The target was a DUF3303 domain-containing protein from Burkholderiaceae.

Target sequence: MTKLWMLNIQGPDDVVAAPSKEDADKVASAFNAYWSAYLAKQRAQSVADGRNPDHWPTVTAVVIEWDGSASEHAESVAKYWPEYAEYLKFDAARTGASS

Starting nanobody, numbered sequentially rather than by an antibody scheme: QVQLVESGGGMVQPGGSLRLSCAASGFTLSHYLMSWVRRAPGKGPEWVSYIWSNSGYTLYADSVKGRFTISRDNAKNTLYLQMNSLKPEDTALYYCARVIFPMIDFKYWGQGTQVTVSS

Predicted structure:
Amino acid sequence: MTKLWMLNIQGPDDVVAAPSKEDADKVASAFNAYWSAYLAKQRAQSVADGRNPDHWPTVTAVVIEWDGSASEHAESVAKYWPEYAEYLKFDAARTGASS
Amino acid sequence: QVQLVESGGGMVQPGGSLRLSCAASGFTLSHYLMSWVRRAPGKGPEWVSYIWSNSGYTLYADSVKGRFTISRDNAKNTLYLQMNSLKPEDTALYYCARVIFPMIDFKYWGQGTQVTVSS
């Protein structure tokens, strides 16, 4: 009965299982803050250089319910989640948040 | 222990090609967002290309799009950069990097491999 959760990375179409909905929501927020700022900077640089800014995709993490098995979910968490959890460090540094 | 070892650099004339390799050990390369980064003389690091962990989606800097191709061989735990139509401005020390927060983190890259493009 416990629902399982994941991030869907729109643009790259990457997927990563999350340990909980709360963790998924926090990381998606941090991920989206980072990538929106980074890609906006890249688009602005492209414009300044006389290049097409539309070369840069939109990259957005969306929290959705996992539609696979619990064992596949656990495997995906072990494989992929540690990289995505690092985005919380970026968000904490950006906002000055602690605890 | 995480290690990344770049190879395949060298001297080439403008218009030439090189293929860079990055052998990864201590982790599974396909589980992480990986990138190639370059540092030209007297300049800071410039992101060249990304490859996403699960999907394998690729993204390129404007300056190399259409000329460079990032790829990986998961069986060999190795990342590649095929560089075609090389220009003098591609001269730099090239590193592979495992992407983490912040997106450029020097403690997760190798010693680099030198690419020199001159006539």

All structures and binding outcomes described here were computed, not measured.

Against the starting nanobody, which served as the initial template, asparagine in place of His31 likely tied on binding. Both side chains at this CDR1 position rested against target Lys79, and binder Ile100 picked up a contact with target Glu86. The edit was not carried forward.

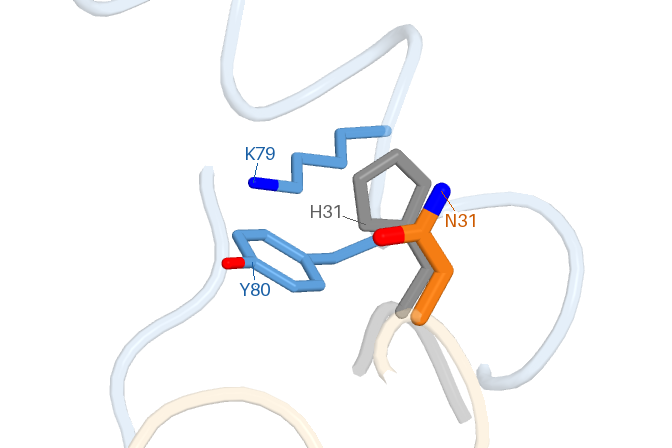
Asparagine (orange) in place of binder His31 (gray), with target Lys79 and Tyr80 in blue. Only one of the repeated predictions is pictured each time, with dashes for its possible hydrogen bonds; the text counts only contacts that most of the models share.

The predicted binding call for glycine in place of Phe101, in CDR3, was no change. The ring's packing against target Phe90 gave way to a backbone hydrogen bond with target Tyr34, while binder Pro102 took over Phe90 and binder Ile100 met target Glu86. These contacts may have compensated for the missing ring. The template kept phenylalanine.

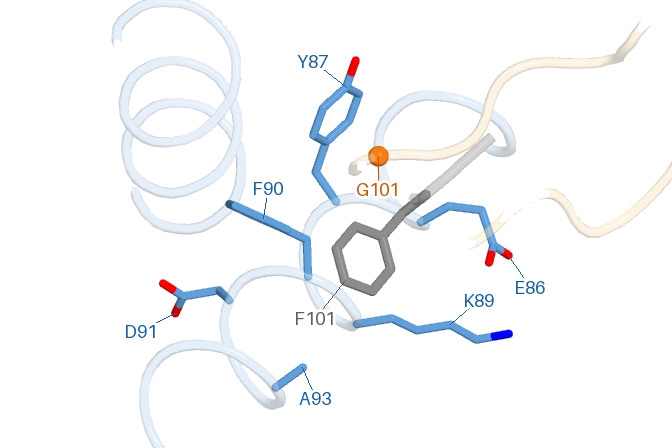
Glycine in place of Phe101, with target Glu86, Tyr87 and Phe90.

With serine in place of Tyr57, in CDR2, the binder was expected to bind about as tightly, and the template stood. Serine still lay against target Pro12, and binder Trp52 gained a contact with target Val59, suggesting that the tyrosine ring was dispensable.

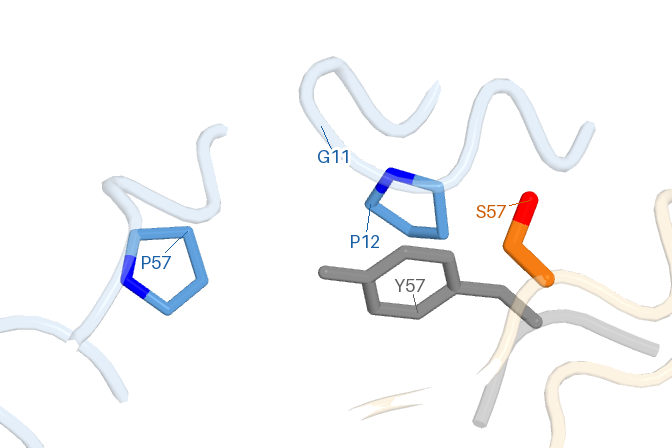
Serine in place of Tyr57, with target Gly11, Pro12 and Pro57.

The computed outcome of glutamate in place of Ser55, in CDR2, was a large loss of binding. Serine had hydrogen-bonded to the backbone of target Pro12 and sat against target Asp14, bonding to it through its own backbone. The mutant could not be placed reliably and was dropped. A longer, negatively charged side chain probably fitted poorly so close to an aspartate.

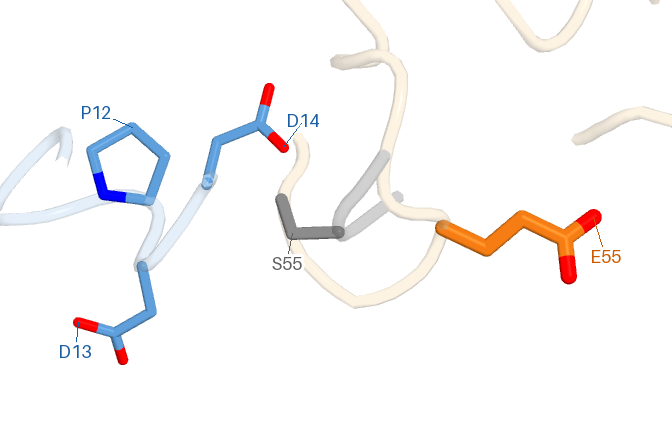
Glutamate in place of Ser55, laid onto the template's pose, with target Pro12, Asp13 and Asp14.

For glutamine in place of Ser53, also in CDR2, predicted binding stayed put. Serine had hydrogen-bonded to target Asp14 and touched target Tyr80. Glutamine kept the tyrosine contact, added target Tyr84 and bonded to target Glu83 instead. The exchange of acidic partners was apparently even, and the template retained serine.

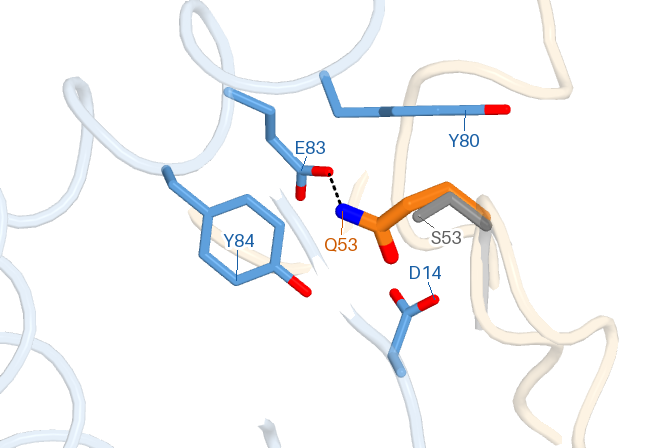
Glutamine in place of Ser53, with target Asp14, Tyr80, Glu83 and Tyr84.

Tryptophan in place of Ser53 weakened predicted binding and was discarded. No dependable structure of the complex emerged, so the fate of serine's contacts with target Asp14 and Tyr80 was unknown. Since glutamine had been tolerated, the broad, rigid indole was a likelier cause than added length alone.

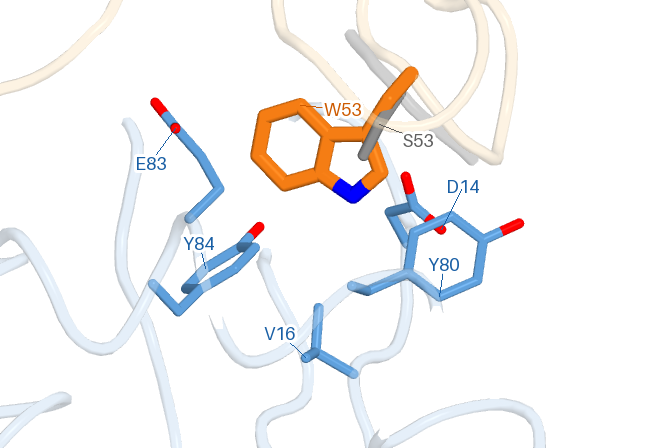
Tryptophan in place of Ser53, with target Asp14, Val16, Tyr80 and Tyr84.

Against the template, isoleucine in place of Val99 likely tied on binding and was not adopted. Neither residue at this CDR3 position made lasting contact with the target. Elsewhere, binder Trp52 gained packing against target Ile9, Phe31 and Val59, while binder Asp62 lost its hydrogen bond and packing with target His55, changes that may have cancelled out.

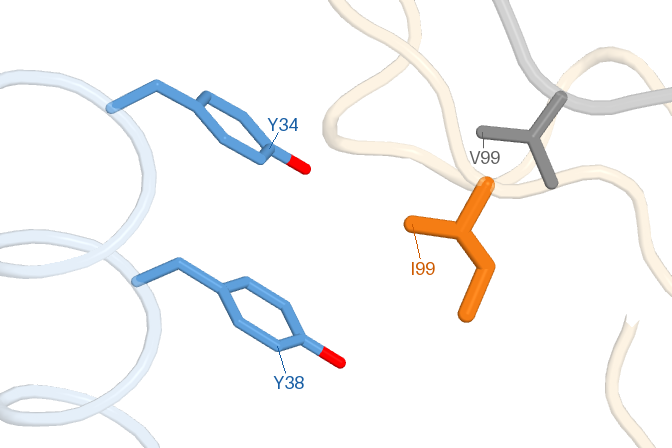
Isoleucine in place of Val99, with target Tyr34 and Tyr38.

The predicted binding call for lysine in place of Ser53 was a loss, so serine stayed. A positive charge might seem suited to a position that had bonded to target Asp14, but the mutant's placement was too uncertain to show any salt bridge. One possibility was that confining a long, charged side chain beside target Tyr80 cost more than the nearby acids repaid.

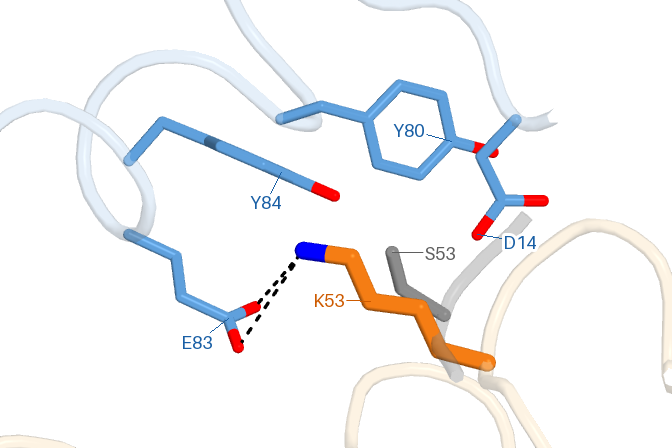
Lysine in place of Ser53, with target Asp14, Tyr80, Glu83 and Tyr84.

With proline in place of Phe101, the binder was expected to bind more tightly, and this mutant became the template. Phenylalanine had engaged only target Phe90, whereas proline nestled against Glu86, Tyr87 and Phe90 on a helical stretch of the target. The backbone of binder Tyr60 lost its hydrogen bond to target His55. Because glycine had merely tied, the benefit probably came from proline's compact ring or constrained backbone rather than simply from removing phenylalanine.

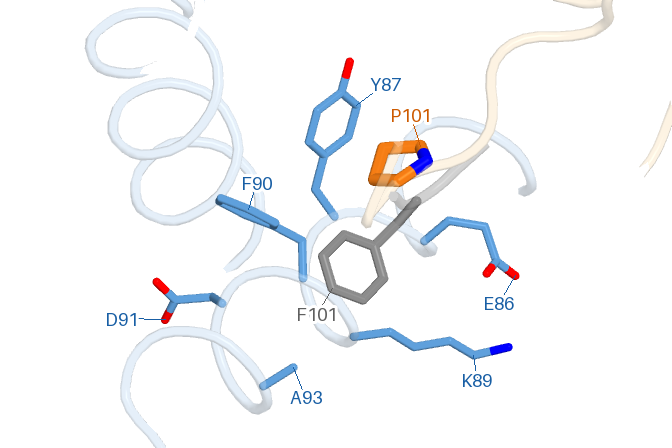
Proline in place of Phe101, with target Glu86, Tyr87 and Phe90.

The computed outcome of leucine in place of Met103, in CDR3, was no real change in binding. Methionine had leaned on target Tyr34, while leucine only grazed target Tyr38. In possible compensation, binder Pro102 met target Tyr34, binder Ile100 met target Glu86, and binder Ser55 gained a hydrogen bond to target Asp14. Methionine was retained.

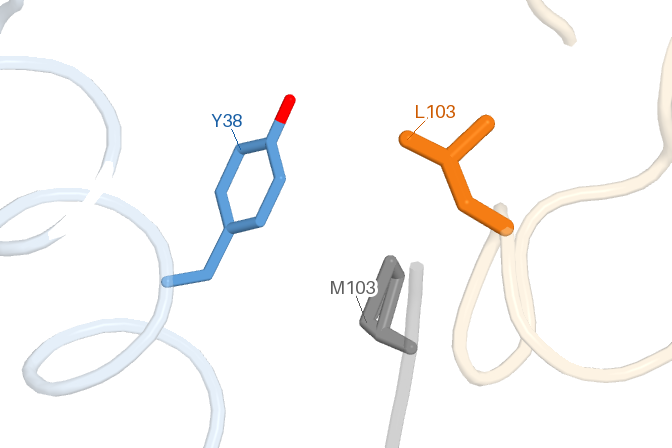
Leucine in place of Met103, with the template laid onto the mutant's pose and target Tyr38 drawn.

For leucine in place of Ile100, predicted binding held steady, and the template was unchanged. Isoleucine had only brushed target Glu86, and leucine made similarly faint contact with target Glu83 and Tyr87. This CDR3 position seemed too loosely engaged in that template for the branching of its side chain to matter.

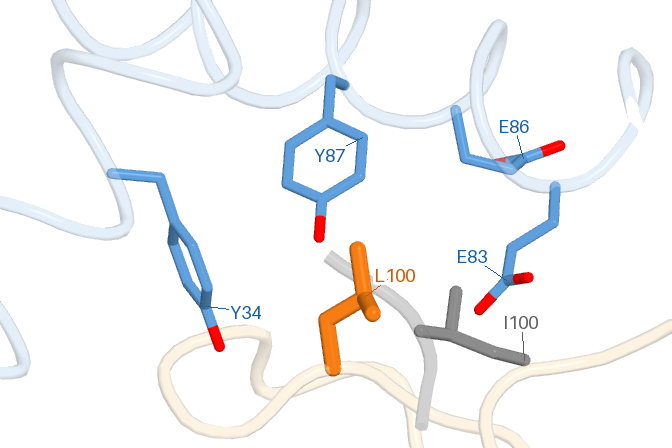
Leucine in place of Ile100, with target Tyr34, Glu83, Glu86 and Tyr87.

Serine in place of Leu33, in CDR1, greatly improved predicted binding and joined Pro101 in a new template. Leucine had packed against target Trp35 and bonded through its backbone to target Glu83. Serine gave up the packing, kept the backbone bond and also hydrogen-bonded to Glu83 through its hydroxyl. Binder Asn54 gained a hydrogen bond to target Tyr80, binder Tyr57 reached target Pro57, and binder Leu59 took up target Trp35, while binder Tyr50 no longer packed against target Tyr38. The small polar side chain probably both suited the carboxylate and let neighboring residues settle more closely.

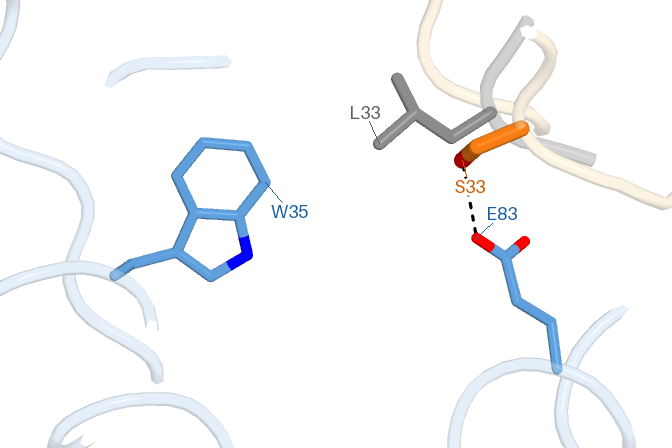
Serine in place of Leu33, with target Trp35 and Glu83.

Against this template, alanine in place of His31 likely lost on binding and was set aside. Alanine still touched target Lys79, to which binder Ser30 gained a hydrogen bond, but the backbone of binder Asp62 lost its bond to target Arg51. A methyl group may have covered the lysine less well than histidine, although the contacts did not establish this.

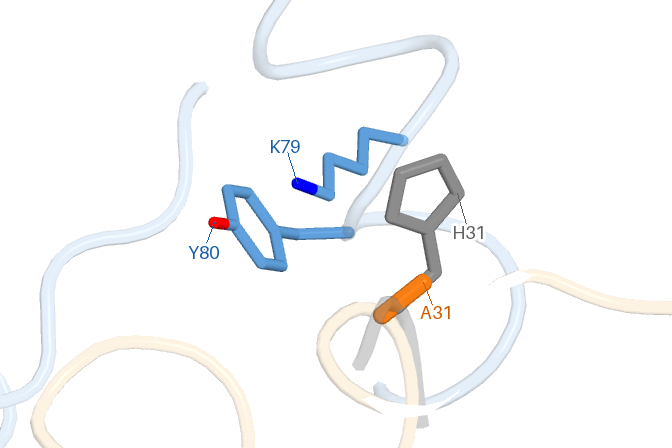
Alanine in place of His31, with target Lys79 and Tyr80.

The predicted binding call for proline in place of Ser53 was no change. In this template serine no longer bonded to target Asp14 and simply rested against target Tyr80, as proline also did. The hydroxyl therefore appeared unnecessary, but the edit was not carried forward.

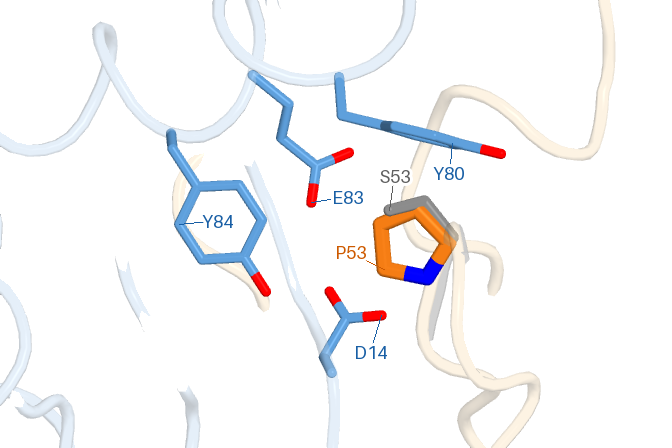
Proline in place of Ser53, with target Asp14, Tyr80, Glu83 and Tyr84.

With glutamine in place of His31, the binder was expected to bind far less tightly, and histidine was kept. Glutamine preserved the contact with target Lys79, and binder Lys65 even gained a hydrogen bond to the backbone of target His55. The contacts did not explain so large a loss, particularly as asparagine had been tolerated in the starting nanobody.

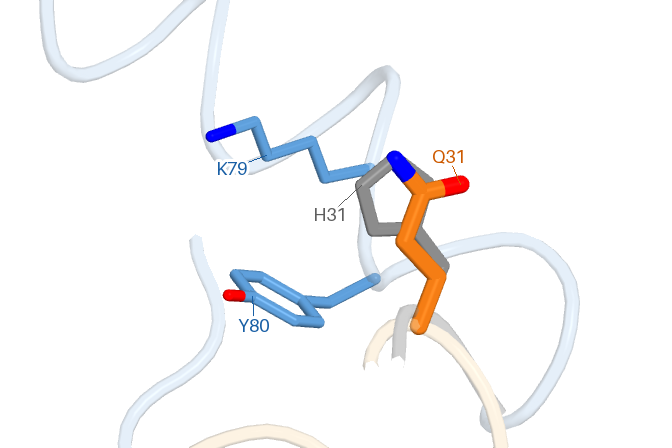
Glutamine in place of His31, with target Lys79 and Tyr80.

The computed outcome of arginine in place of Pro101 was a large loss of binding. In the template containing Ser33, proline had shifted to lie against target Trp35 and Tyr38, with a backbone hydrogen bond to target Tyr34. The mutant had no trustworthy bound arrangement and was rejected. A long, charged side chain may have crowded this aromatic patch while also removing proline's restraint on CDR3.

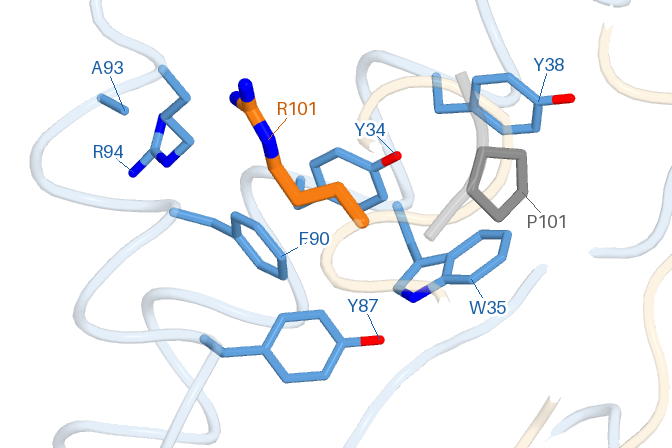
Arginine in place of Pro101, laid onto the template's pose, with target Tyr34, Trp35, Tyr38 and Phe90.

The best design overall carried serine in place of Leu33 and proline in place of Phe101. It was predicted to bind far better than the starting nanobody, and its interface was modelled with confidence.

Final sequence: QVQLVESGGGMVQPGGSLRLSCAASGFTLSHYSMSWVRRAPGKGPEWVSYIWSNSGYTLYADSVKGRFTISRDNAKNTLYLQMNSLKPEDTALYYCARVIPPMIDFKYWGQGTQVTVSS

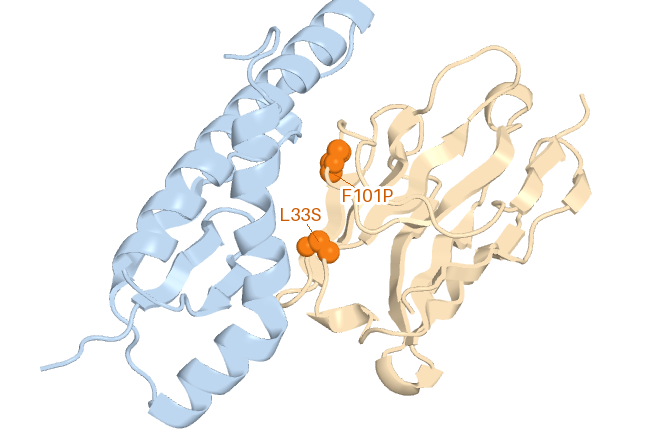
The final complex, with the target pale blue, the binder pale orange, and the side chains of binder Ser33 and Pro101 as orange spheres.

Taken together, the predictions favored a binder that offered neutral hydrogen-bonding groups to the target's acids and compact nonpolar groups to its aromatic rings. In CDR1, this meant a small hydroxyl side chain at position 33 facing target Glu83, with histidine retained at 31 beside target Lys79. In CDR3, it meant proline at 101, which together with binder Ile100 and Pro102 covered target Tyr34, Trp35, Tyr38, Tyr87 and Phe90. In CDR2, binder Trp52, Asn54 and the small, polar Ser55 held the target segment from Pro12 to Val15. Binder Leu59 lay against target Trp35, Trp56 and Pro57, and framework Asp62 bonded to target Ser46, Arg51 and His55, although binder positions 52, 54, 59, 62 and 102 were never varied.

The edits tried at binder positions 57, 99, 100 and 103 made little predicted difference, and position 53 accepted serine, glutamine or proline. The predictions disfavored glutamate at 55, tryptophan or lysine at 53, alanine or glutamine at 31, and arginine at 101. Every long, charged side chain introduced lowered predicted binding, even where the target offered an opposite charge nearby.